A tryptophan on a target helix marks this binding site, along with a phenylalanine, a methionine and a polar C-terminal tail. The target is a globin from Gammaproteobacteria, and the binder is a 77-residue minibinder.

Target sequence: MQISNAPGPKAYGQDDHSFQTAGGIDGIRQLVTDFYQQMDVIPDASHIRSLHPKDQEESIDKLARFLTGWMGGPSLYNEKYGRISIPAAHQHIDIGNAERDAWLGCMKQALDMQKSYPQDFRDYLMTQLTFPANMCRNRE

Starting binder: MEEKVKKLIKIVNEEIDEVNKVSKANYEKHLKWQYKPGGDDELYAAIAQMYINKAKSSEATRDKLFKLRSELEKLLQ

Structure prediction before any mutation:
């Protein structure tokens, strides 16, 4: 039985629905800040953390701007950093299954910290982020 | 023998590069259709799904090439 006669909500991947559900630019920047905090403290992430600059400010800015466009928001990464090439940006970095899994693990913890995010949105993001995380691998 | 193995590794790496380009291109099209405004949502979702499936297929091929490269590298050890 349908509980509501209103049109169903847009799917998270449609238009900017994911972007708005994430809390817009500010919400995504908070998510990414929490993500990098997890990278500093989770032991399995120590190797992938060592592949990033000591100062996280630029890394946070790049990922937050990328995710904004990735979720259907404005193309903020391209605006500041130019056209993104995920494989080229990582071609000089030795990334295998363990590094991909650590990256996704840090994101899972950061998503769990966003108490305002619905559970189905958090699950959707984990599913959708698996492919770009896997794209960065250059070995098993 | 060693020079022949190094030549084969080079060929495998070139194929990995081509497969990565195909995967990336299809993923970019997936994102473009996924976030395309004002259209037939079912049609756009189906097109976006087609492109992500193509990108995933290319990554499956890449994984096999990773394994082949690893086996060739063992011959040099």
């Amino acid at each position: 039985m349908q509980i509501s006669n209103a049109p169903g909500p847009k799917a998270y991947g449609q238009d900017d629905h994911s972007f708005q559900t994430a809390g817009g630019i500010d919400g995504i920047r908070q998510l990414v800040t929490d993500f990098y905090q997890q990278m500093d403290v989770i032991p399995d992430a120590s190797h992938i953390r060592s592949l990033h600059p000591k100062d996280q400010e630029e890394s946070i800015d790049k990922l937050a701007r990328f995710l904004t466009g990735w979720m259907g928001g404005p193309s903020l990464y391209n605006e500041k950093y130019g056209r993104i090439s995920i494989p080229a940006a990582h071609q000089h970095i030795d990334i295998g299954n363990a590094e991909r899994d650590a990256w996704l693990g840090c994101m899972k913890q950061a998503l769990d910290m966003q108490k305002s995010y619905p559970q189905d949105f958090r699950d959707y993001l984990m599913t959708q982020l698996t492919f770009p995380a896997n794209m960065c691998r250059n070995r098993e | 023998m060693e020079e022949k193995v190094k030549k084969l590794i080079k060929i495998v790496n070139e194929e990995i590069d081509e497969v990565n380009k195909v995967s990336k291109a299809n993923y970019e099209k997936h994102l473009k259709w996924q976030y395309k405004p004002g259209g037939d949502d079912e049609l756009y979702a189906a097109i976006a799904q087609m492109y992500i499936n193509k990108a995933k297929s290319s990554e499956a091929t890449r994984d096999k090439l990773f394994k082949l490269r690893s086996e060739l590298e063992k011959l040099l050890q």

All structures and outcomes here are model predictions, untested by experiment. Each trial edits the reference, meaning the best binder so far.

## Trial 1

Q: Would Y27H+F66D bind better or worse than the starting reference?

A: Far worse, by prediction. Binder Tyr27 originally hydrogen-bonds to target Trp70 and touches Phe131 and Met135, while binder Phe66 lies along the target's tail at Arg137, Asn138 and Arg139. The variant cannot be placed reliably, and neither edit can be blamed alone.

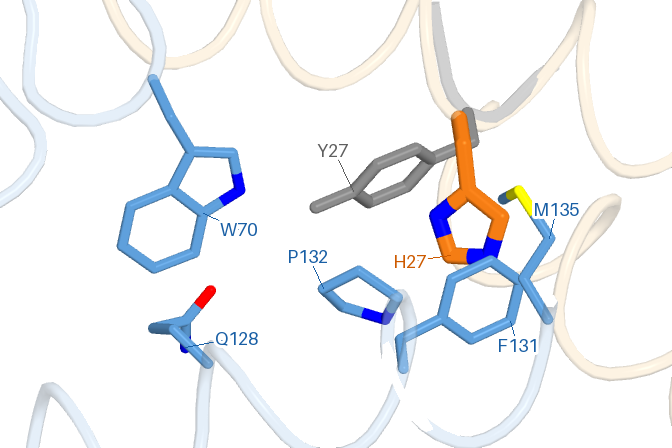
Y27H overlaid on the reference pose near target Trp70 and Phe131, with the old side chain gray, the new orange and target residues blue. Throughout, dashed lines are the polar contacts of just the one model drawn; the text goes by what most predictions agree on, which may be fewer bonds.

## Trial 2

Q: Does Y35H make the association less stable?

A: No, the modelled association becomes more stable, and this variant becomes the reference. Like tyrosine, binder His35 hydrogen-bonds to the backbone of target Trp70, but it adds a bond to that of Gly72. The smaller polar ring may suit this backbone better. Binder Gln34 also trades its bond to target Tyr124 for a backbone bond with Asp15.

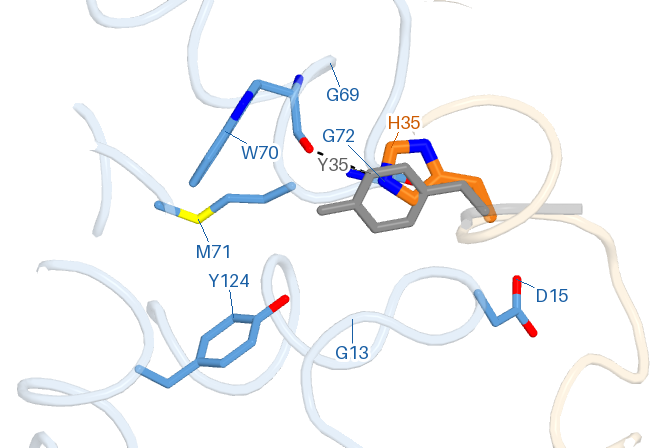
Y35H beside target Trp70, Met71 and Gly72.

## Trial 3

Q: In which direction does F66I shift affinity?

A: Downward; predicted affinity drops sharply. No dependable pose emerges, suggesting that branched isoleucine cannot replace the flat ring against the target's tail.

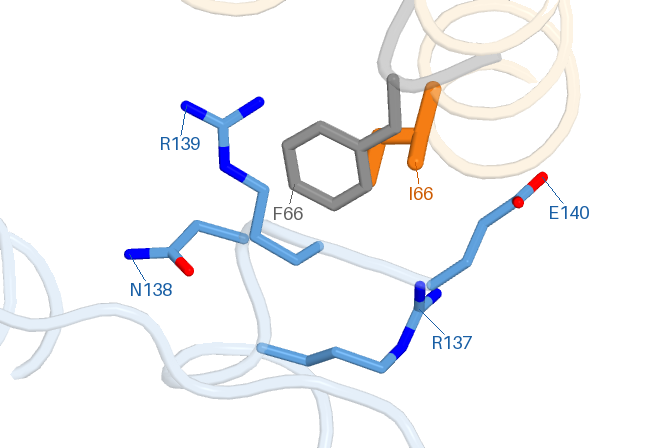
F66I beside target Arg137 through Glu140.

## Trial 4

Q: Does E59L+F66W bind less or more avidly than the reference?

A: About equally, as computed, so neither edit stays. Binder Leu59 gives up a hydrogen bond to target Asn134 but touches Met135, and binder Trp66 extends to target Glu140. Polar links lost at binder His35, Asp63 and Arg69 may offset the added packing.

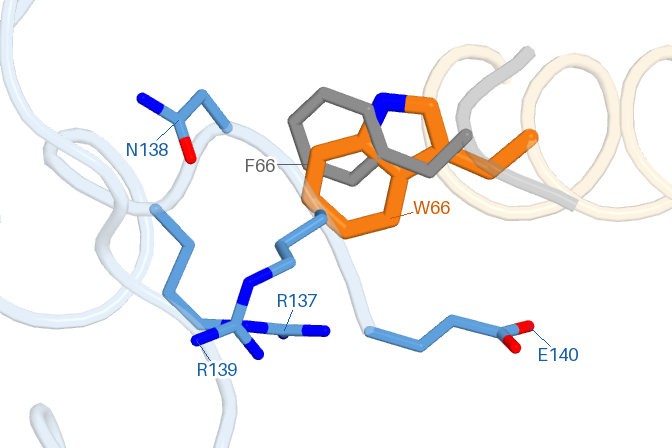
F66W beside target Arg137 through Glu140.

## Trial 5

Q: Would L31S+D40K make binding weaker or stronger?

A: Much weaker, the model predicts, with no reliable placement. In the reference, binder Leu31 rests against target Trp70, while the binder's loop residue Asp40 makes no lasting contact. Lost hydrophobic cover is the likelier cause, though the edits are not separated.

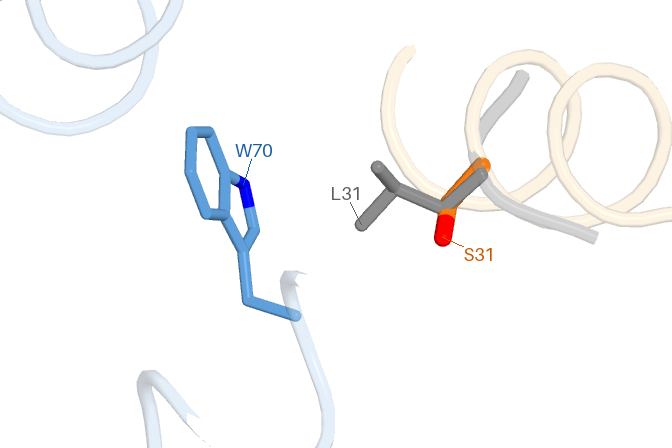
L31S beside target Trp70.

## Trial 6

Q: Does F66L tend to improve or spoil binding?

A: It spoils predicted binding badly. Binder Leu66 touches only target Asn138, losing both flanking arginines, and binder Arg69 sits near the like-charged target Arg139. Reduced coverage of the tail plausibly costs this reference dearly.

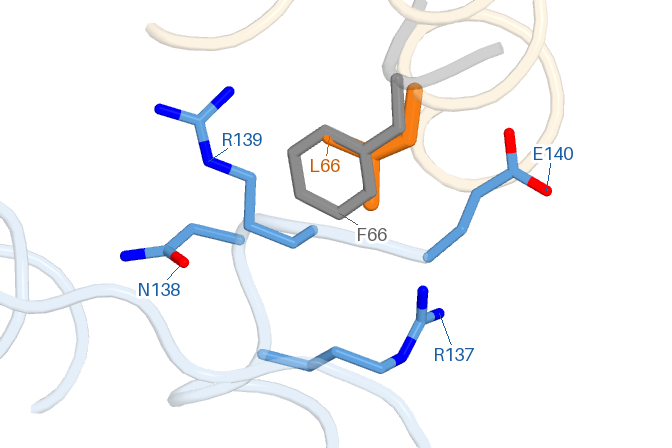
F66L beside target Arg137 through Glu140.

## Trial 7

Q: Would Y27Q+D40L bind better or worse than the reference?

A: Far worse in the model, with its position uncertain. Glutamine can hydrogen-bond but lacks the ring that binder Tyr27 lays against target Phe131 and Met135. Since binder Asp40 has no steady target partner, the missing ring is the main suspect.

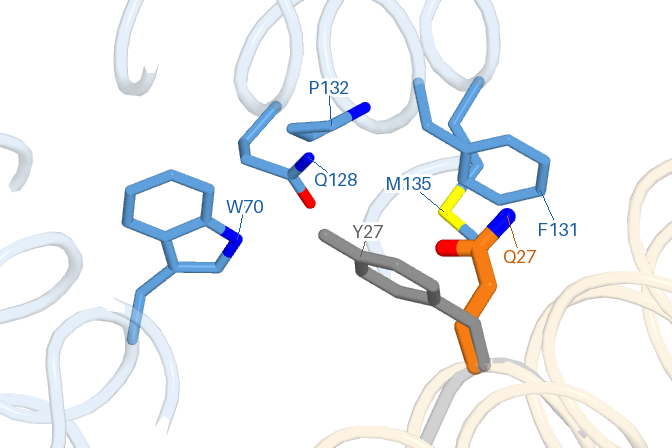
Y27Q overlaid on the reference pose near target Trp70, Phe131 and Met135.

## Trial 8

Q: Does N20M+F66R+K67Y make the association less stable?

A: Yes, much less stable by prediction, and no clear pose results. Binder Asn20 and Lys67 have little target contact to lose. Replacing binder Phe66 with a positive charge near target Arg137 and Arg139 may cause repulsion, but that edit is not isolated.

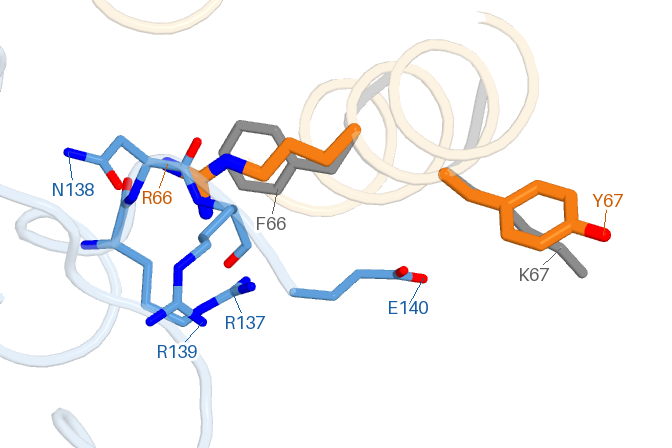
F66R+K67Y overlaid on the reference pose near target Arg137 through Glu140.

## Trial 9

Q: Which way does E59S+D63R shift affinity?

A: Steeply downward, the model suggests, leaving the pose unresolved. Binder Asp63 forms a salt bridge with target Arg137, which arginine would probably repel. Serine may also be too short to reach target Phe131 and Asn134 as binder Glu59 does.

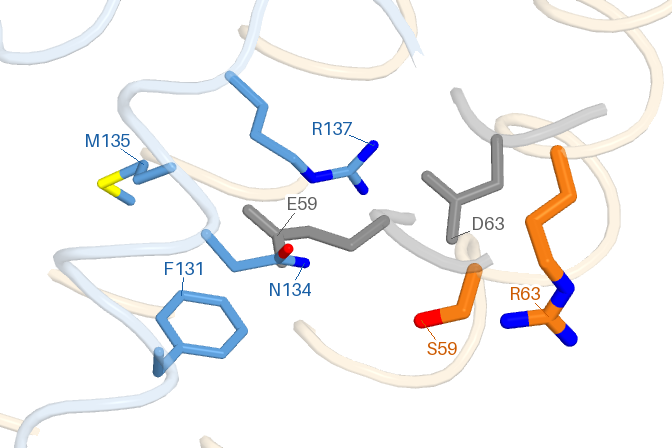
E59S+D63R overlaid on the reference pose near target Phe131, Asn134 and Arg137.

## Trial 10

Q: Does S23Q+H35N+E59D bind less or more avidly?

A: Far less avidly, as modelled. The edits remove the binder's His35 ring from target Trp70 through Gly72, shorten the acid that reaches target Asn134, and enlarge a residue that grazes target Phe131 and Met135. Without a trustworthy pose, the cause remains open.

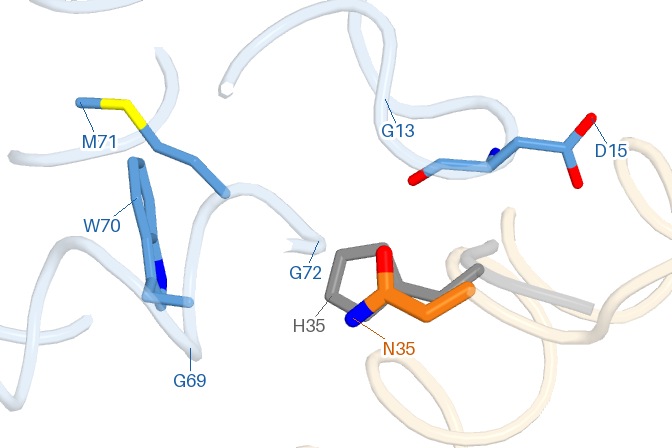
H35N beside target Trp70, Met71 and Gly72.

## Trial 11

Q: Would K24D+D41Q make binding weaker or stronger?

A: Much stronger, by prediction, and both edits join Y35H in the reference. Where lysine only brushes the target, binder Asp24 hydrogen-bonds to target Ser85 and fits against Pro87 and Met135. Removing a positive charge near target Arg83 may help too. Binder Gln41 gains contact with target Gln14, so either edit could contribute.

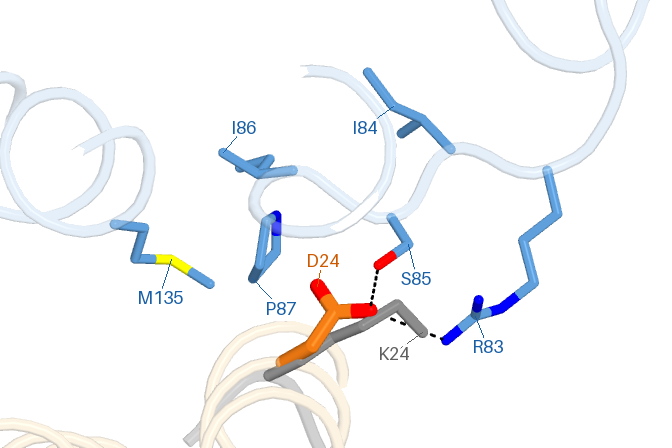
K24D beside target Arg83, Ser85, Pro87 and Met135.

## Trial 12

Q: Does Y27V+F66Y tend to improve or spoil binding?

A: It is predicted to spoil it. Binder Val27 keeps target Phe131 but loses Trp70, Pro132 and Met135, and binder Asp24 loses packing too. New hydrogen bonds, including one from binder Tyr66 to the backbone of target Arg137, apparently fail to compensate.

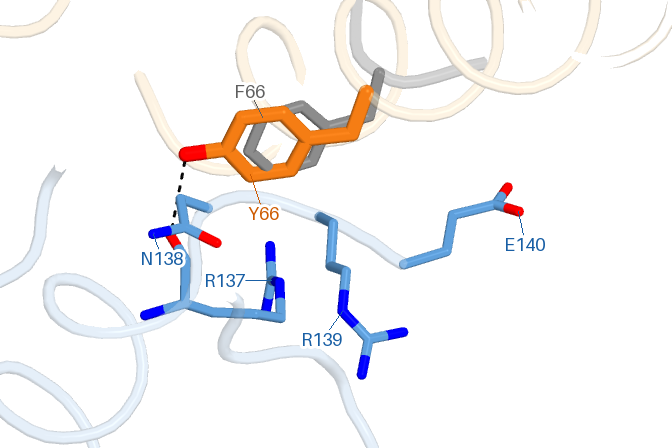
F66Y beside target Arg137 through Glu140.

## Trial 13

Q: Would Q41V+E42D+F66Y bind better or worse than the reference?

A: Worse, as computed. Binder Val41 still meets target Gln14, and binder Asp42 just grazes target Ala6. Binder Tyr66 gains a bond to the target's Arg137 backbone while binder Arg62 loses one. These small changes do not clearly explain the decline.

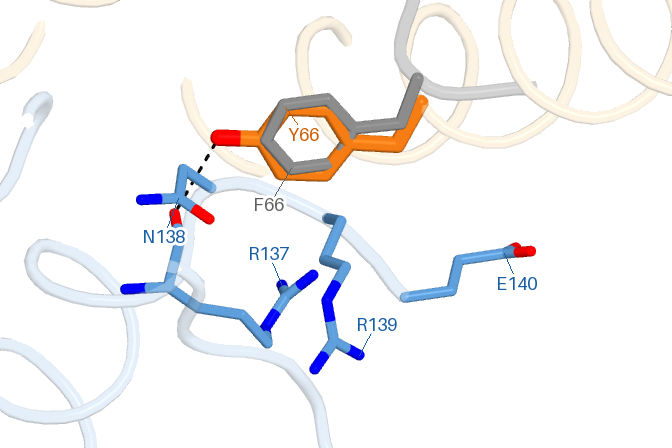
F66Y near target Arg137, Asn138 and Arg139.

## Trial 14

Q: Does E28M+A55V+E59F make the association less stable?

A: No, predicted stability rises, and all three edits enter the reference. Binder Met28 exchanges a salt bridge with target Arg83 for contact with Ile86. Binder Phe59 gives up a hydrogen bond but spreads across target Phe131, Asn134 and Met135, while binder Val55 hardly reaches Phe131.

Target Ile86 also gains contact with binder Tyr27, and its backbone replaces Ser85 as the hydrogen-bond partner of binder Asp24. Broader hydrophobic packing probably explains the gain, though no single edit can claim it.

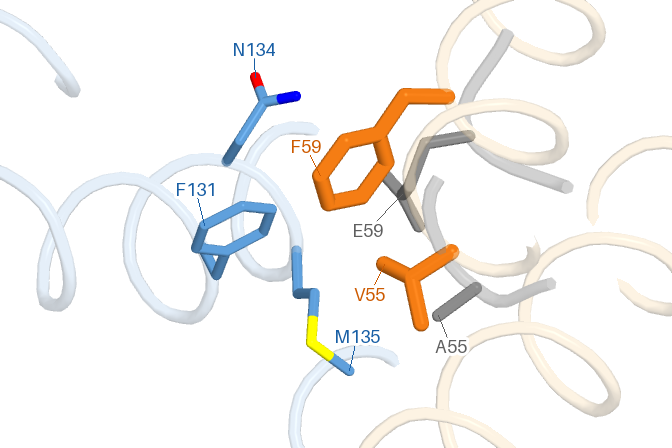
A55V+E59F beside target Phe131, Asn134 and Met135.

## Trial 15

Q: In which direction does V55W shift affinity?

A: Downward; expected affinity falls greatly. Binder Trp55 reaches target Phe131 and Met135, but binder Phe59 loses Phe131 and binder Tyr27 loses target Ile86. The bulky ring seems to displace useful neighbours, and a new salt bridge from binder Glu73 to target Arg139 does not rescue it.

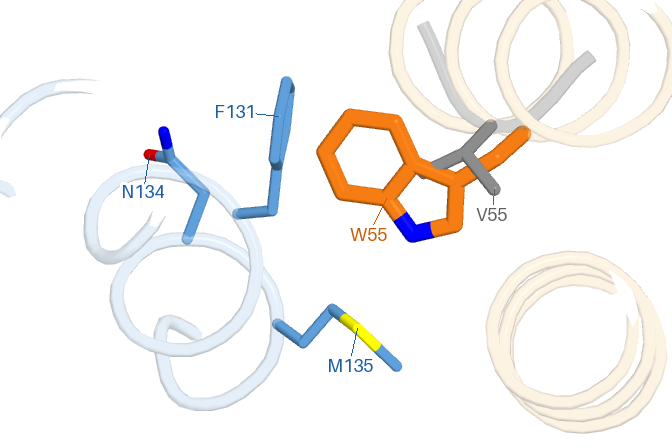
V55W beside target Phe131, Asn134 and Met135.

## Trial 16

Q: Made on the present reference, does F66L bind less or more avidly?

A: About equally, by prediction, so binder Phe66 stays. Unlike in trial 6, leucine holds target Arg139 as well as Asn138. Binder Arg62 adds a bond to target Asn134, and binder Lys67 meets target Glu140. These contacts, or the edits adopted since, may cushion the loss of the ring.

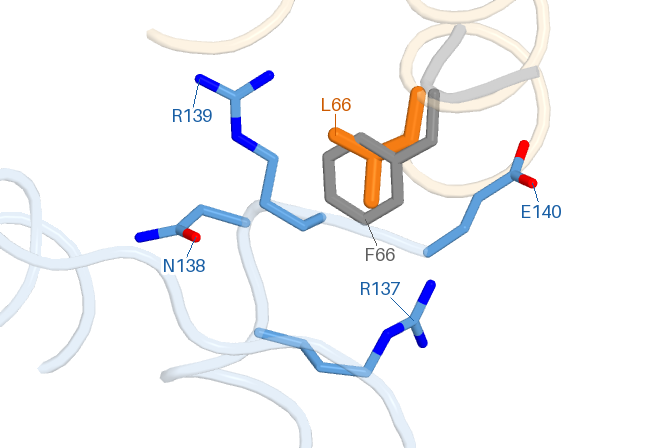
F66L near target Arg137 through Glu140.

## What the target wants

The best design carries K24D+E28M+Y35H+D41Q+A55V+E59F and is predicted to bind far better than the start.

Final binder: MEEKVKKLIKIVNEEIDEVNKVSDANYMKHLKWQHKPGGDQELYAAIAQMYINKVKSSFATRDKLFKLRSELEKLLQ

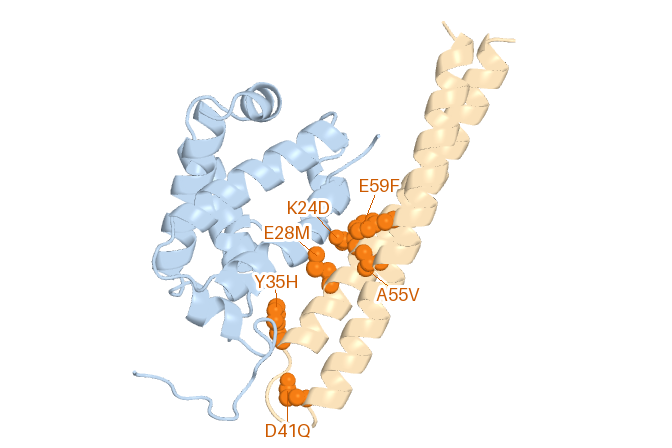
The final complex, with the target pale blue, the binder pale orange and side chains that differ from the start as orange spheres.

On the binder's first helix, the predictions favor Tyr27 spanning target Trp70, Phe131 and Met135, hydrophobic Leu31 against that tryptophan, and His35 bonding to the nearby target backbone. As parts of combined edits, they also favor a short acid at binder position 24 and methionine at 28, both by target Ile86.

On the second helix, they favor Phe59 over target Phe131 with a modest side chain at binder position 55, Gln41 by target Gln14, and an acid at binder position 63 facing target Arg137. Phenylalanine is the safest choice at binder position 66, where leucine is tolerated only in the improved design.

The predictions disfavor tryptophan at binder position 55 and isoleucine at 66. With less certainty, because the edits come in groups, they also argue against shrinking Tyr27 or Leu31, placing a charge at 66, or reversing the charge at 63.